Interviewer: The target is a LytTR family transcriptional regulator from Taibaiella lutea, with this sequence: MSNDTTNKSFSRHLENNRELFIKTGVRYEKLDLTNLLFVQTEGKYIALHFKDGKRLLRVSLVNFLKESSHLNLIRIHKGFAINTDYINSYTSQEVTVLDNEIPIGRSYKGNWVNYLNKTNKKNLGR

The starting binder is a nanobody: DVQLVESGGGVVQPGGSLRLSCVASGYTSNIFSMGWYRQAPGKEREKVAHIWGSSYTGYADSAKGRFTISRDESKNTVYLQMNSLRPEDTAAYYCRAQDTGRTGSYWGQGTLVTVSS

Structure prediction before any mutation:
Amino acid sequence: MSNDTTNKSFSRHLENNRELFIKTGVRYEKLDLTNLLFVQTEGKYIALHFKDGKRLLRVSLVNFLKESSHLNLIRIHKGFAINTDYINSYTSQEVTVLDNEIPIGRSYKGNWVNYLNKTNKKNLGR
Amino acid sequence: DVQLVESGGGVVQPGGSLRLSCVASGYTSNIFSMGWYRQAPGKEREKVAHIWGSSYTGYADSAKGRFTISRDESKNTVYLQMNSLRPEDTAAYYCRAQDTGRTGSYWGQGTLVTVSS
């Protein structure tokens, strides 16, 4: 699902930020990040989890989040960042991103609480 | 589809040990998490231990210090090493795998653990 509801006058600033070129052998392939559900660390790689599969990138989670700041990604665990556009439910210990249960890390609870506070103050319906 | 087959259950005395295994087969490339749940007669199924990728584990309070989850990625296998077993650990133990973006979960048929004096 490609959805850019907050960026109607956006094209000067944001037109490239849903896409990432990833090298496969000698060619670069375009990757549409709008279907990205969550990101998981795996050693020196991150795993990008999409609705239809997984992709590995040799980049840190911190650097990936910087390069994809246009997406609604929040880091909720030392090993996970989630796309808030796909949150279905949560508990005090986990967030369900579609049907994927992702742990909330103790050190990252503040990020999660800040998201909830902003969402509650805006009264955004979903 | 993903199929999960548990093994390693049995009858053991209190203080004993068991090692459960769960082998995943089929289309496993999108599994991002595997874990163990248990259900005692007349009780709700409860989480015991989970592993995300190769490095992050989580345990229920009742399992901490006694149980260890681990994964052999070369065999698509997750293990639960259960030490210092107690009668209250008696339950059917189920393997669970989480898959990206679908209905989310696959379950094994379970393996029975009985701890009796």
């Amino acid at each position: 699902m490609s959805n850019d509801t907050t960026n109607k006058s956006f094209s000067r600033h944001l037109e490239n930020n849903r896409e990432l070129f990833i090298k496969t052998g000698v060619r670069y392939e375009k990757l549409d990040l709008t279907n990205l559900l969550f990101v998981q660390t795996e050693g020196k790689y991150i795993a990008l989890h999409f609705k239809d599969g997984k992709r590995l990138l040799r980049v840190s989670l911190v650097n990936f989040l910087k390069e994809s700041s246009h997406l609604n990604l929040i880091r909720i665990h030392k090993g996970f960042a989630i796309n808030t556009d796909y949150i279905n439910s949560y508990t005090s210990q986990e967030v369900t991103v579609l049907d994927n249960e992702i742990p909330i890390g103790r050190s990252y609870k503040g990020n999660w609480v800040n998201y909830l506070n902003k969402t509650n103050k805006k009264n955004l319906g979903r | 589809d993903v199929q999960l087959v548990e093994s390693g259950g049995g009858v053991v005395q209190p203080g004993g040990s068991l090692r459960l295994s769960c082998v995943a087969s089929g289309y496993t490339s999108n599994i991002f998490s595997m874990g163990w749940y248990r259900q005692a007669p007349g009780k709700e199924r409860e989480k015991v231990a989970h592993i995300w990728g190769s490095s992050y584990t989580g345990y229920a309070d009742s399992a901490k210090g006694r149980f260890t989850i681990s994964r052999d990625e070369s065999k698509n296998t997750v293990y639960l090493q259960m030490n210092s077993l107690r009668p209250e650990d008696t339950a059917a133990y189920y393997c669970r795998a989480q898959d990206t973006g679908r209905t989310g979960s696959y379950w094994g048929q379970g393996t029975l653990v009985t701890v009796s004096s």

Where do they meet?

Designer: Mostly along the target's strands, around Phe38, His49, Phe80 and Asn100 to Pro103, and at neighbouring loops. Numbering is sequential along each chain, not by an antibody scheme. All structures and outcomes here are computed: a prediction model's assessment of the interface decides each verdict, with no assay involved.

Interviewer: With the starting nanobody as the baseline, what does p.Tyr56Leu do?

Designer: It ranks worse. In CDR2, Tyr56 hydrogen-bonds to target Thr41 and rests against His77, Lys78 and Gly79. Leucine has neither the ring nor the hydroxyl, but the mutant cannot be placed reliably, so its contacts are unknown.

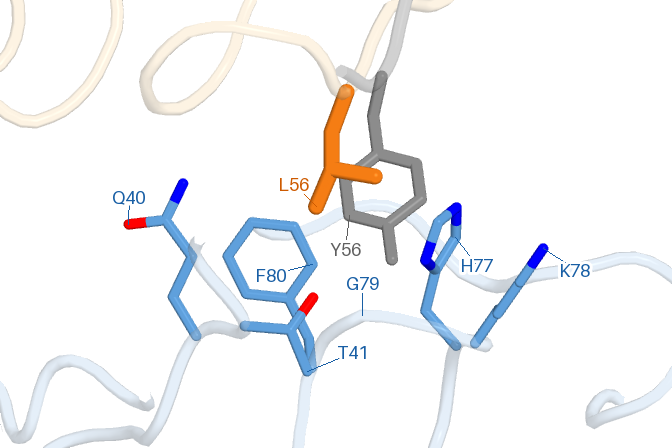
The p.Tyr56Leu site, with the old side chain gray, the new one orange and target residues, including Thr41 and His77, blue. Dashes in these pictures mark polar contacts in a single prediction; the description keeps to bonds found in a majority of the models.

Interviewer: What about p.Asp99Ala in CDR3?

Designer: It ranks about the same. Either residue only grazes target Asn100, so the carboxylate appears to contribute little. The baseline keeps aspartate.

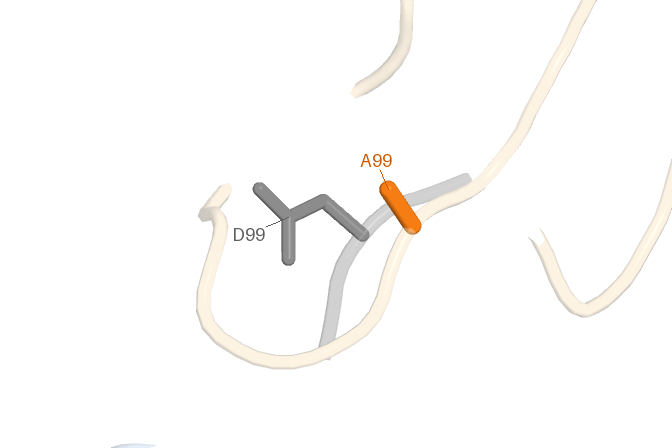
The p.Asp99Ala site, with no target residue close enough to draw.

Interviewer: And p.Arg96Lys?

Designer: Predicted affinity is essentially unchanged. Both side chains form a salt bridge from CDR3 to target Glu101, suggesting that either positive group serves. Arginine stays.

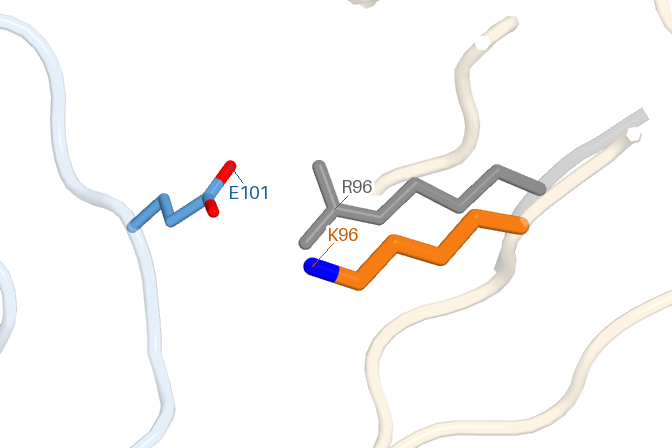
The p.Arg96Lys mutation beside target Glu101.

Interviewer: How does p.Ser29Asp + p.Phe32Ile fare?

Designer: This CDR1 pair is predicted to impair binding. Ser29 only brushes target Lys54, whereas Phe32 nestles against target Phe38, His49, Asn100 and Ile102. The mutant has no dependable placement. I suspect the lost ring, though the pair cannot separate the two effects.

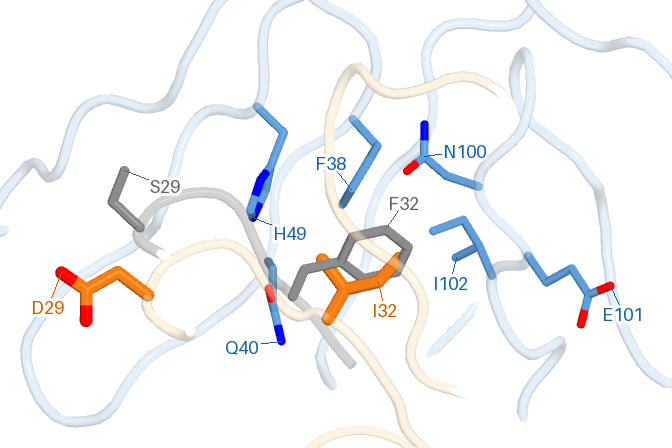
The p.Ser29Asp + p.Phe32Ile mutant, with target Phe38, His49 and Ile102.

Interviewer: What happens with p.Phe32Thr alone?

Designer: Predicted affinity is lower, and the binding geometry becomes uncertain. Small, polar threonine probably cannot cover the largely aromatic and aliphatic patch that phenylalanine occupies.

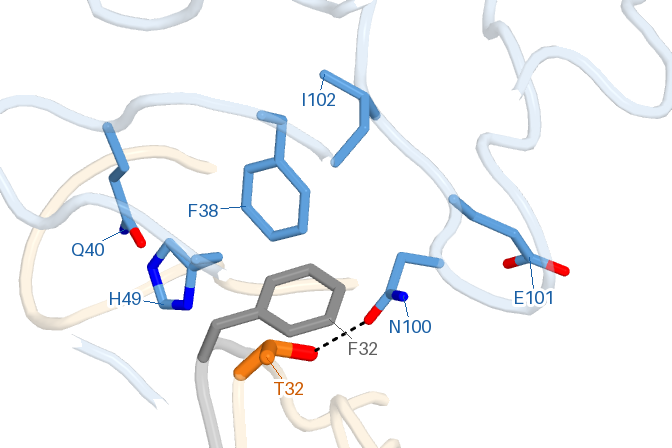
The p.Phe32Thr mutation near target Phe38, His49 and Ile102.

Interviewer: And combining p.Tyr56Leu + p.Arg96Lys?

Designer: That ranks worse. The complex is too uncertain to say whether the bridge to target Glu101 survives. The single mutants point to the leucine as the likely cause.

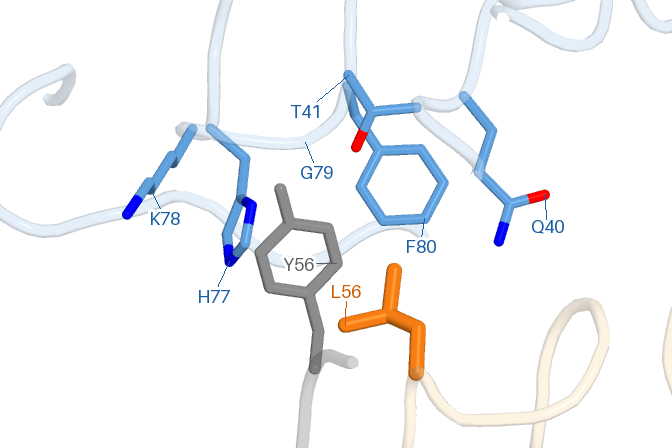
The p.Tyr56Leu part of the pair, with target Thr41, His77 and Lys78.

Interviewer: What does a charge do there, with p.Tyr56Arg?

Designer: It is predicted to impair binding, and no trustworthy arrangement replaces the tyrosine's contacts. A long, positive side chain may be poorly suited to the space beside target Lys78.

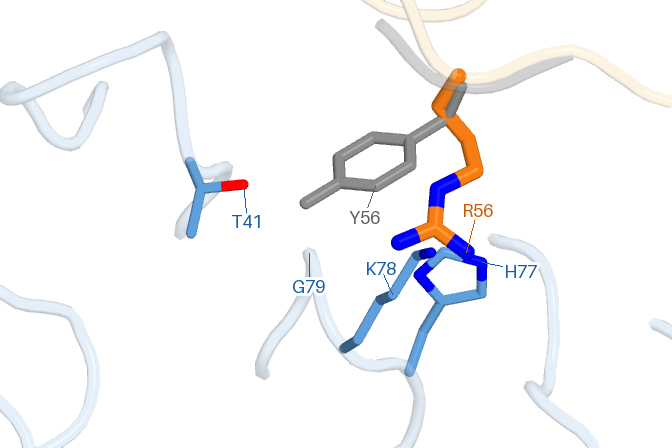
The p.Tyr56Arg mutant laid onto the earlier design's pose, with target Thr41, His77, Lys78 and Gly79.

Interviewer: Back in CDR1, how about p.Asn30Gln?

Designer: The ranking holds level. Asn30 skims target Asp52, Gly53 and Lys54, while the longer glutamine lies against Gly53 and hydrogen-bonds to the Lys54 backbone. Those added contacts bring no clear predicted benefit, and the starting design remains the baseline.

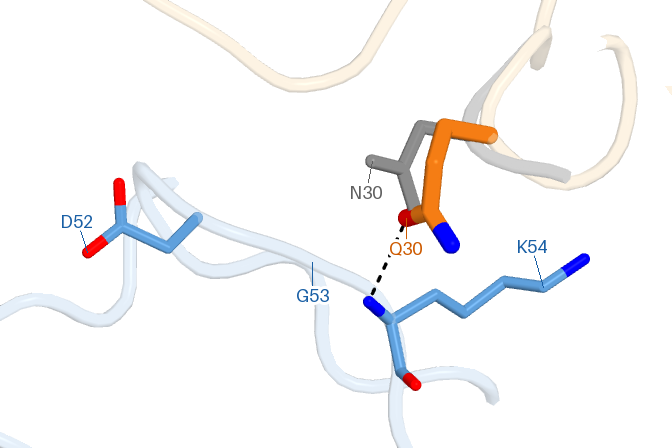
The p.Asn30Gln mutation beside target Asp52, Gly53 and Lys54.

Interviewer: What about p.Phe32Ile + p.Gln98Leu?

Designer: It ranks worse, without a reliable docking arrangement. Besides the Phe32 ring, it removes the CDR3 amide that hydrogen-bonds to the backbone of target Glu101. Leucine's side chain cannot make that bond, but either loss could be responsible.

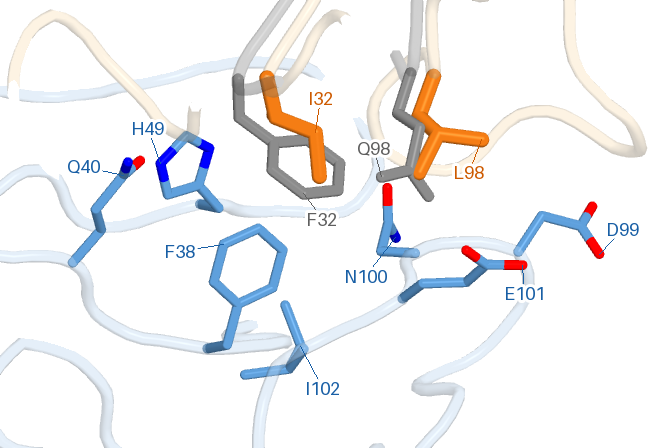
The p.Phe32Ile + p.Gln98Leu mutant, with target Phe38, His49 and Glu101.

Interviewer: And p.Phe32Arg + p.Tyr56Phe?

Designer: Predicted affinity is lower. One mutation brings a charge to the position facing target Phe38 and Ile102, and the other removes the hydroxyl available to bond with target Thr41. The mutant's placement is unresolved, as is each mutation's share.

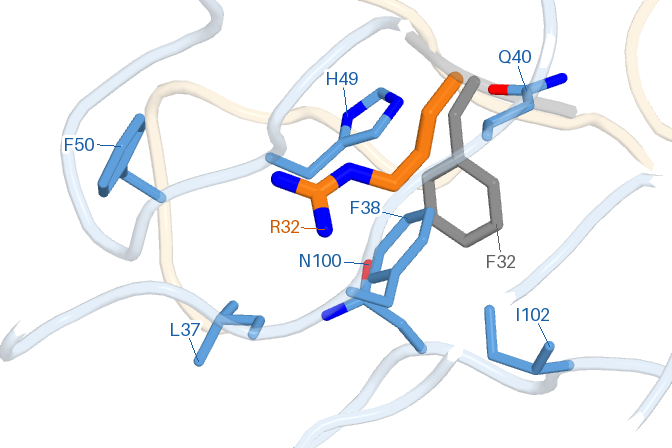
The p.Phe32Arg part of the pair, with target Phe38, His49 and Ile102.

Interviewer: What does p.Gly101Thr + p.Thr103Ala do?

Designer: It ranks far better and becomes the baseline. In CDR3, Gly101 scarcely reaches target Lys51, while the new threonine sits against target Asp52. Binder position 103 only brushes target Asp99, before and after.

Elsewhere, the backbone of binder Ser29 gains a hydrogen bond to target Lys54. Binder Thr100 gains contact with target Leu37 and a bond to the Phe50 backbone. Replacing flexible glycine may both add surface and steady the loop, but the credit belongs to the pair.

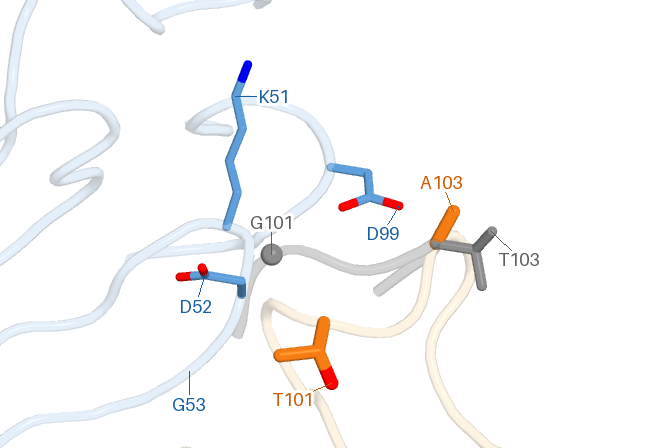
The p.Gly101Thr + p.Thr103Ala mutant, with the old binder laid onto the new pose, near target Lys51, Asp52 and Asp99.

Interviewer: On that baseline, how does p.Phe32Leu fare?

Designer: Predicted affinity is much lower, and the model finds no convincing fit. Leucine is hydrophobic too, so the patch at target Phe38 and His49 seems to need the size or flat face of a ring.

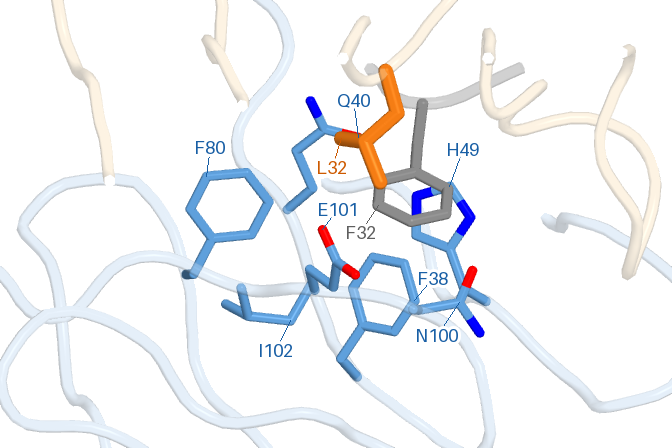
The p.Phe32Leu mutation among target Phe38, His49, Phe80 and Ile102.

Interviewer: What about p.Thr100Ile + p.Thr101Gly?

Designer: It ranks far worse. Binder Thr100 contacts target Leu37, Phe38, His49 and Asn100 and bonds to the Phe50 backbone, while binder Thr101 meets target Asp52. Isoleucine might crowd its site, and glycine gives up a side chain. The mutant's geometry is uncertain, and neither mutation can be blamed alone.

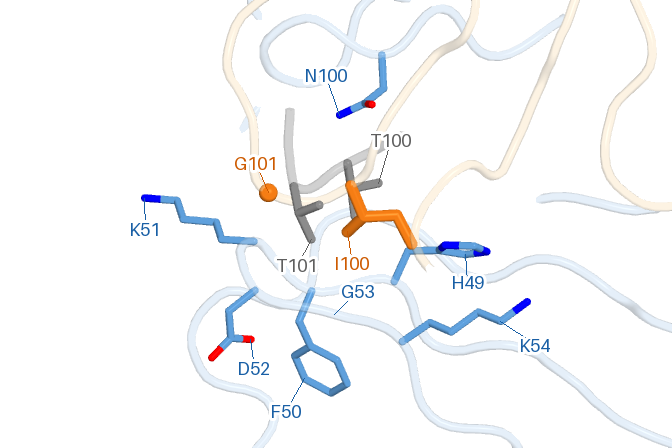
The p.Thr100Ile + p.Thr101Gly mutant, with target His49, Phe50 and Asp52.

Interviewer: And p.Tyr56Gly?

Designer: It is predicted to improve binding and is carried forward. In the baseline, Tyr56 by now leans only on target His77, and glycine just grazes Lys78. The gains lie elsewhere: binder Phe32 reaches target Phe80, the Trp52 backbone bonds to target Gln40, and Ser54 bonds to the backbone of target Gly43. In exchange, binder Trp52 loses a bond to the target's Glu101 backbone, and Thr100 leaves target Leu37.

Removing the side chain may let CDR2 settle in a way that bulky leucine and arginine do not, although those mutants come from an earlier baseline.

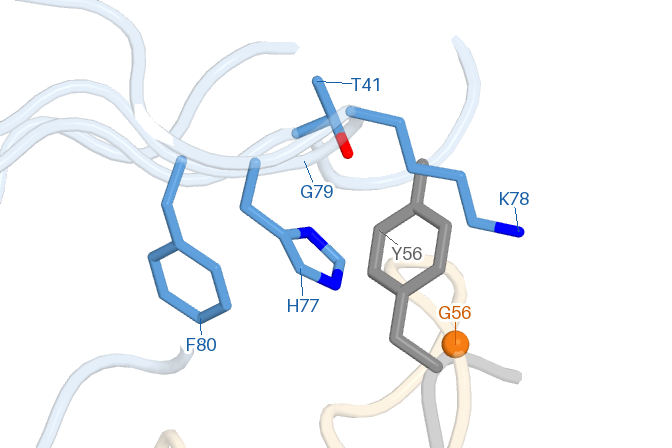
The p.Tyr56Gly mutation near target His77, Lys78 and Phe80.

Interviewer: How about p.Ser29Asp + p.Thr100Ala?

Designer: Predicted affinity is higher, so both join the baseline. Binder position 29 keeps its backbone hydrogen bond to target Lys54. Ala100 still fits against target Phe38 and His49, but gives up the contact with Asn100 and the bond to Phe50. The contacts alone do not explain the gain. Aspartate may complement the nearby lysine, or alanine may fit more easily.

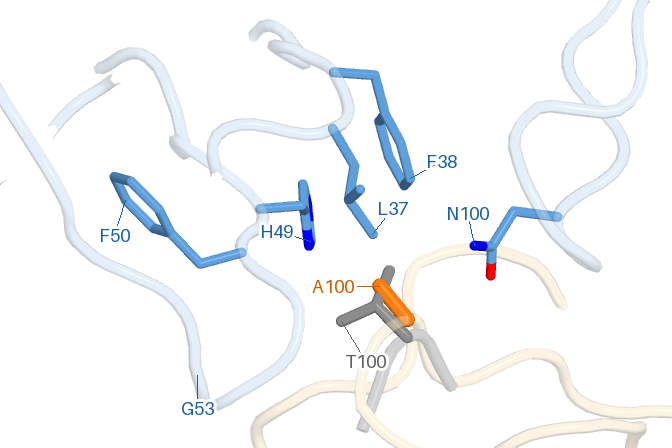
The p.Thr100Ala part of the pair, with target Phe38, His49 and Phe50.

Interviewer: What happens with p.Ser54Arg + p.Thr101Met?

Designer: The pair is predicted to impair binding severely. Binder Ser54 hydrogen-bonds to the backbone of target Gly43, which arginine merely skims. Met101 keeps threonine's contacts with target Asp52 and Gly53 but loses the one with Lys51. Both sites may prefer short polar residues, though their effects are not separated.

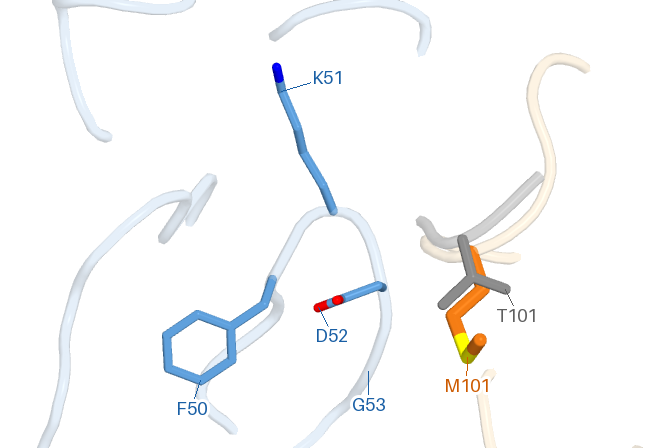
The p.Thr101Met part of the pair, with target Lys51, Asp52 and Gly53.

Interviewer: And p.Ser55Gly in CDR2?

Designer: It ranks far worse. Ser55 hydrogen-bonds to both the backbone and side chain of target Thr41, while glycine holds no lasting contact. Binder Ser54 also loses its bond to target Gly43, and a contact gained between binder Phe32 and target His49 does not compensate. Ser55 probably anchors this stretch of loop.

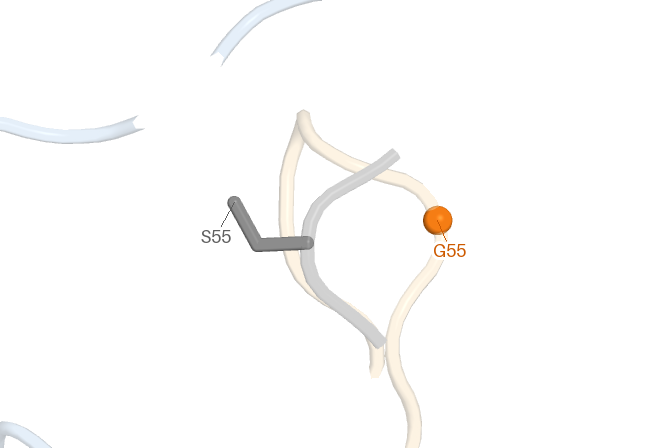
The p.Ser55Gly site, with the old binder laid onto the new pose and no target residue close enough to draw.

Interviewer: What does p.Ser55Gln do?

Designer: Predicted affinity is lower. Glutamine rests against target Thr41 and makes a backbone hydrogen bond with target Lys78, but serine's bonds to Thr41 are gone. A short hydroxyl side chain seems to have the reach this spot needs, and serine stays.

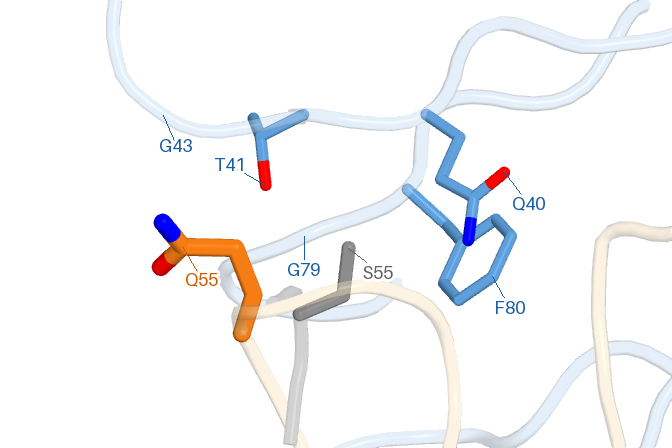
The p.Ser55Gln mutation near target Gln40, Thr41 and Gly43.

Interviewer: Which design comes out best overall?

Designer: The one carrying p.Ser29Asp + p.Tyr56Gly + p.Thr100Ala + p.Gly101Thr + p.Thr103Ala. It ranks far better than the start, and its interface is predicted with confidence. Its sequence is: DVQLVESGGGVVQPGGSLRLSCVASGYTDNIFSMGWYRQAPGKEREKVAHIWGSSGTGYADSAKGRFTISRDESKNTVYLQMNSLRPEDTAAYYCRAQDATRAGSYWGQGTLVTVSS

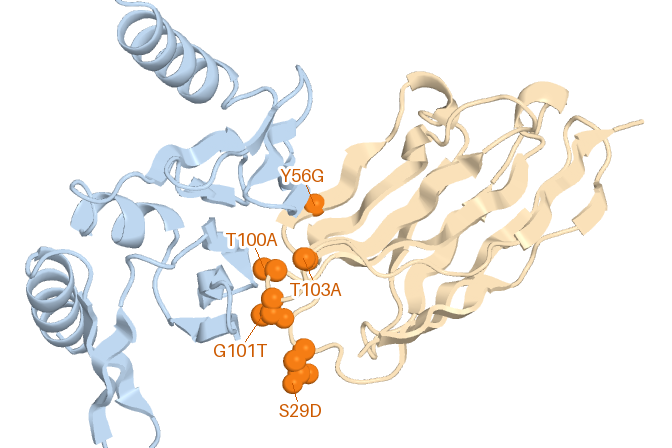
The whole final complex, with the target pale blue, the binder pale orange and side chains that differ from the start as orange spheres.

Interviewer: So what does this target want from a binder?

Designer: The predictions favor phenylalanine at binder position 32, against target Phe38, Phe80 and Ile102. In CDR2, they favor serines at 54 and 55, bonding to target Gly43 and Thr41, followed by glycine at 56. In CDR3, they favor small Ala100 against target Phe38 and His49, and Thr101 against the target's Lys51 to Gly53 loop. The evidence for 54, 100 and 101 comes from paired mutations.

Target Glu101 pairs with either arginine or lysine at binder position 96, and its backbone bonds to binder Gln98. Binder Trp52 covers target Phe80 and Pro103, and framework Lys47 forms salt bridges to target Glu94 and Glu101, though no mutant tests those two binder residues.

The predictions argue against aliphatic or polar replacements at 32, leucine or arginine at 56, and removing or lengthening the serine side chain at 55. More tentatively, they disfavor extra bulk at 54, 100 and 101.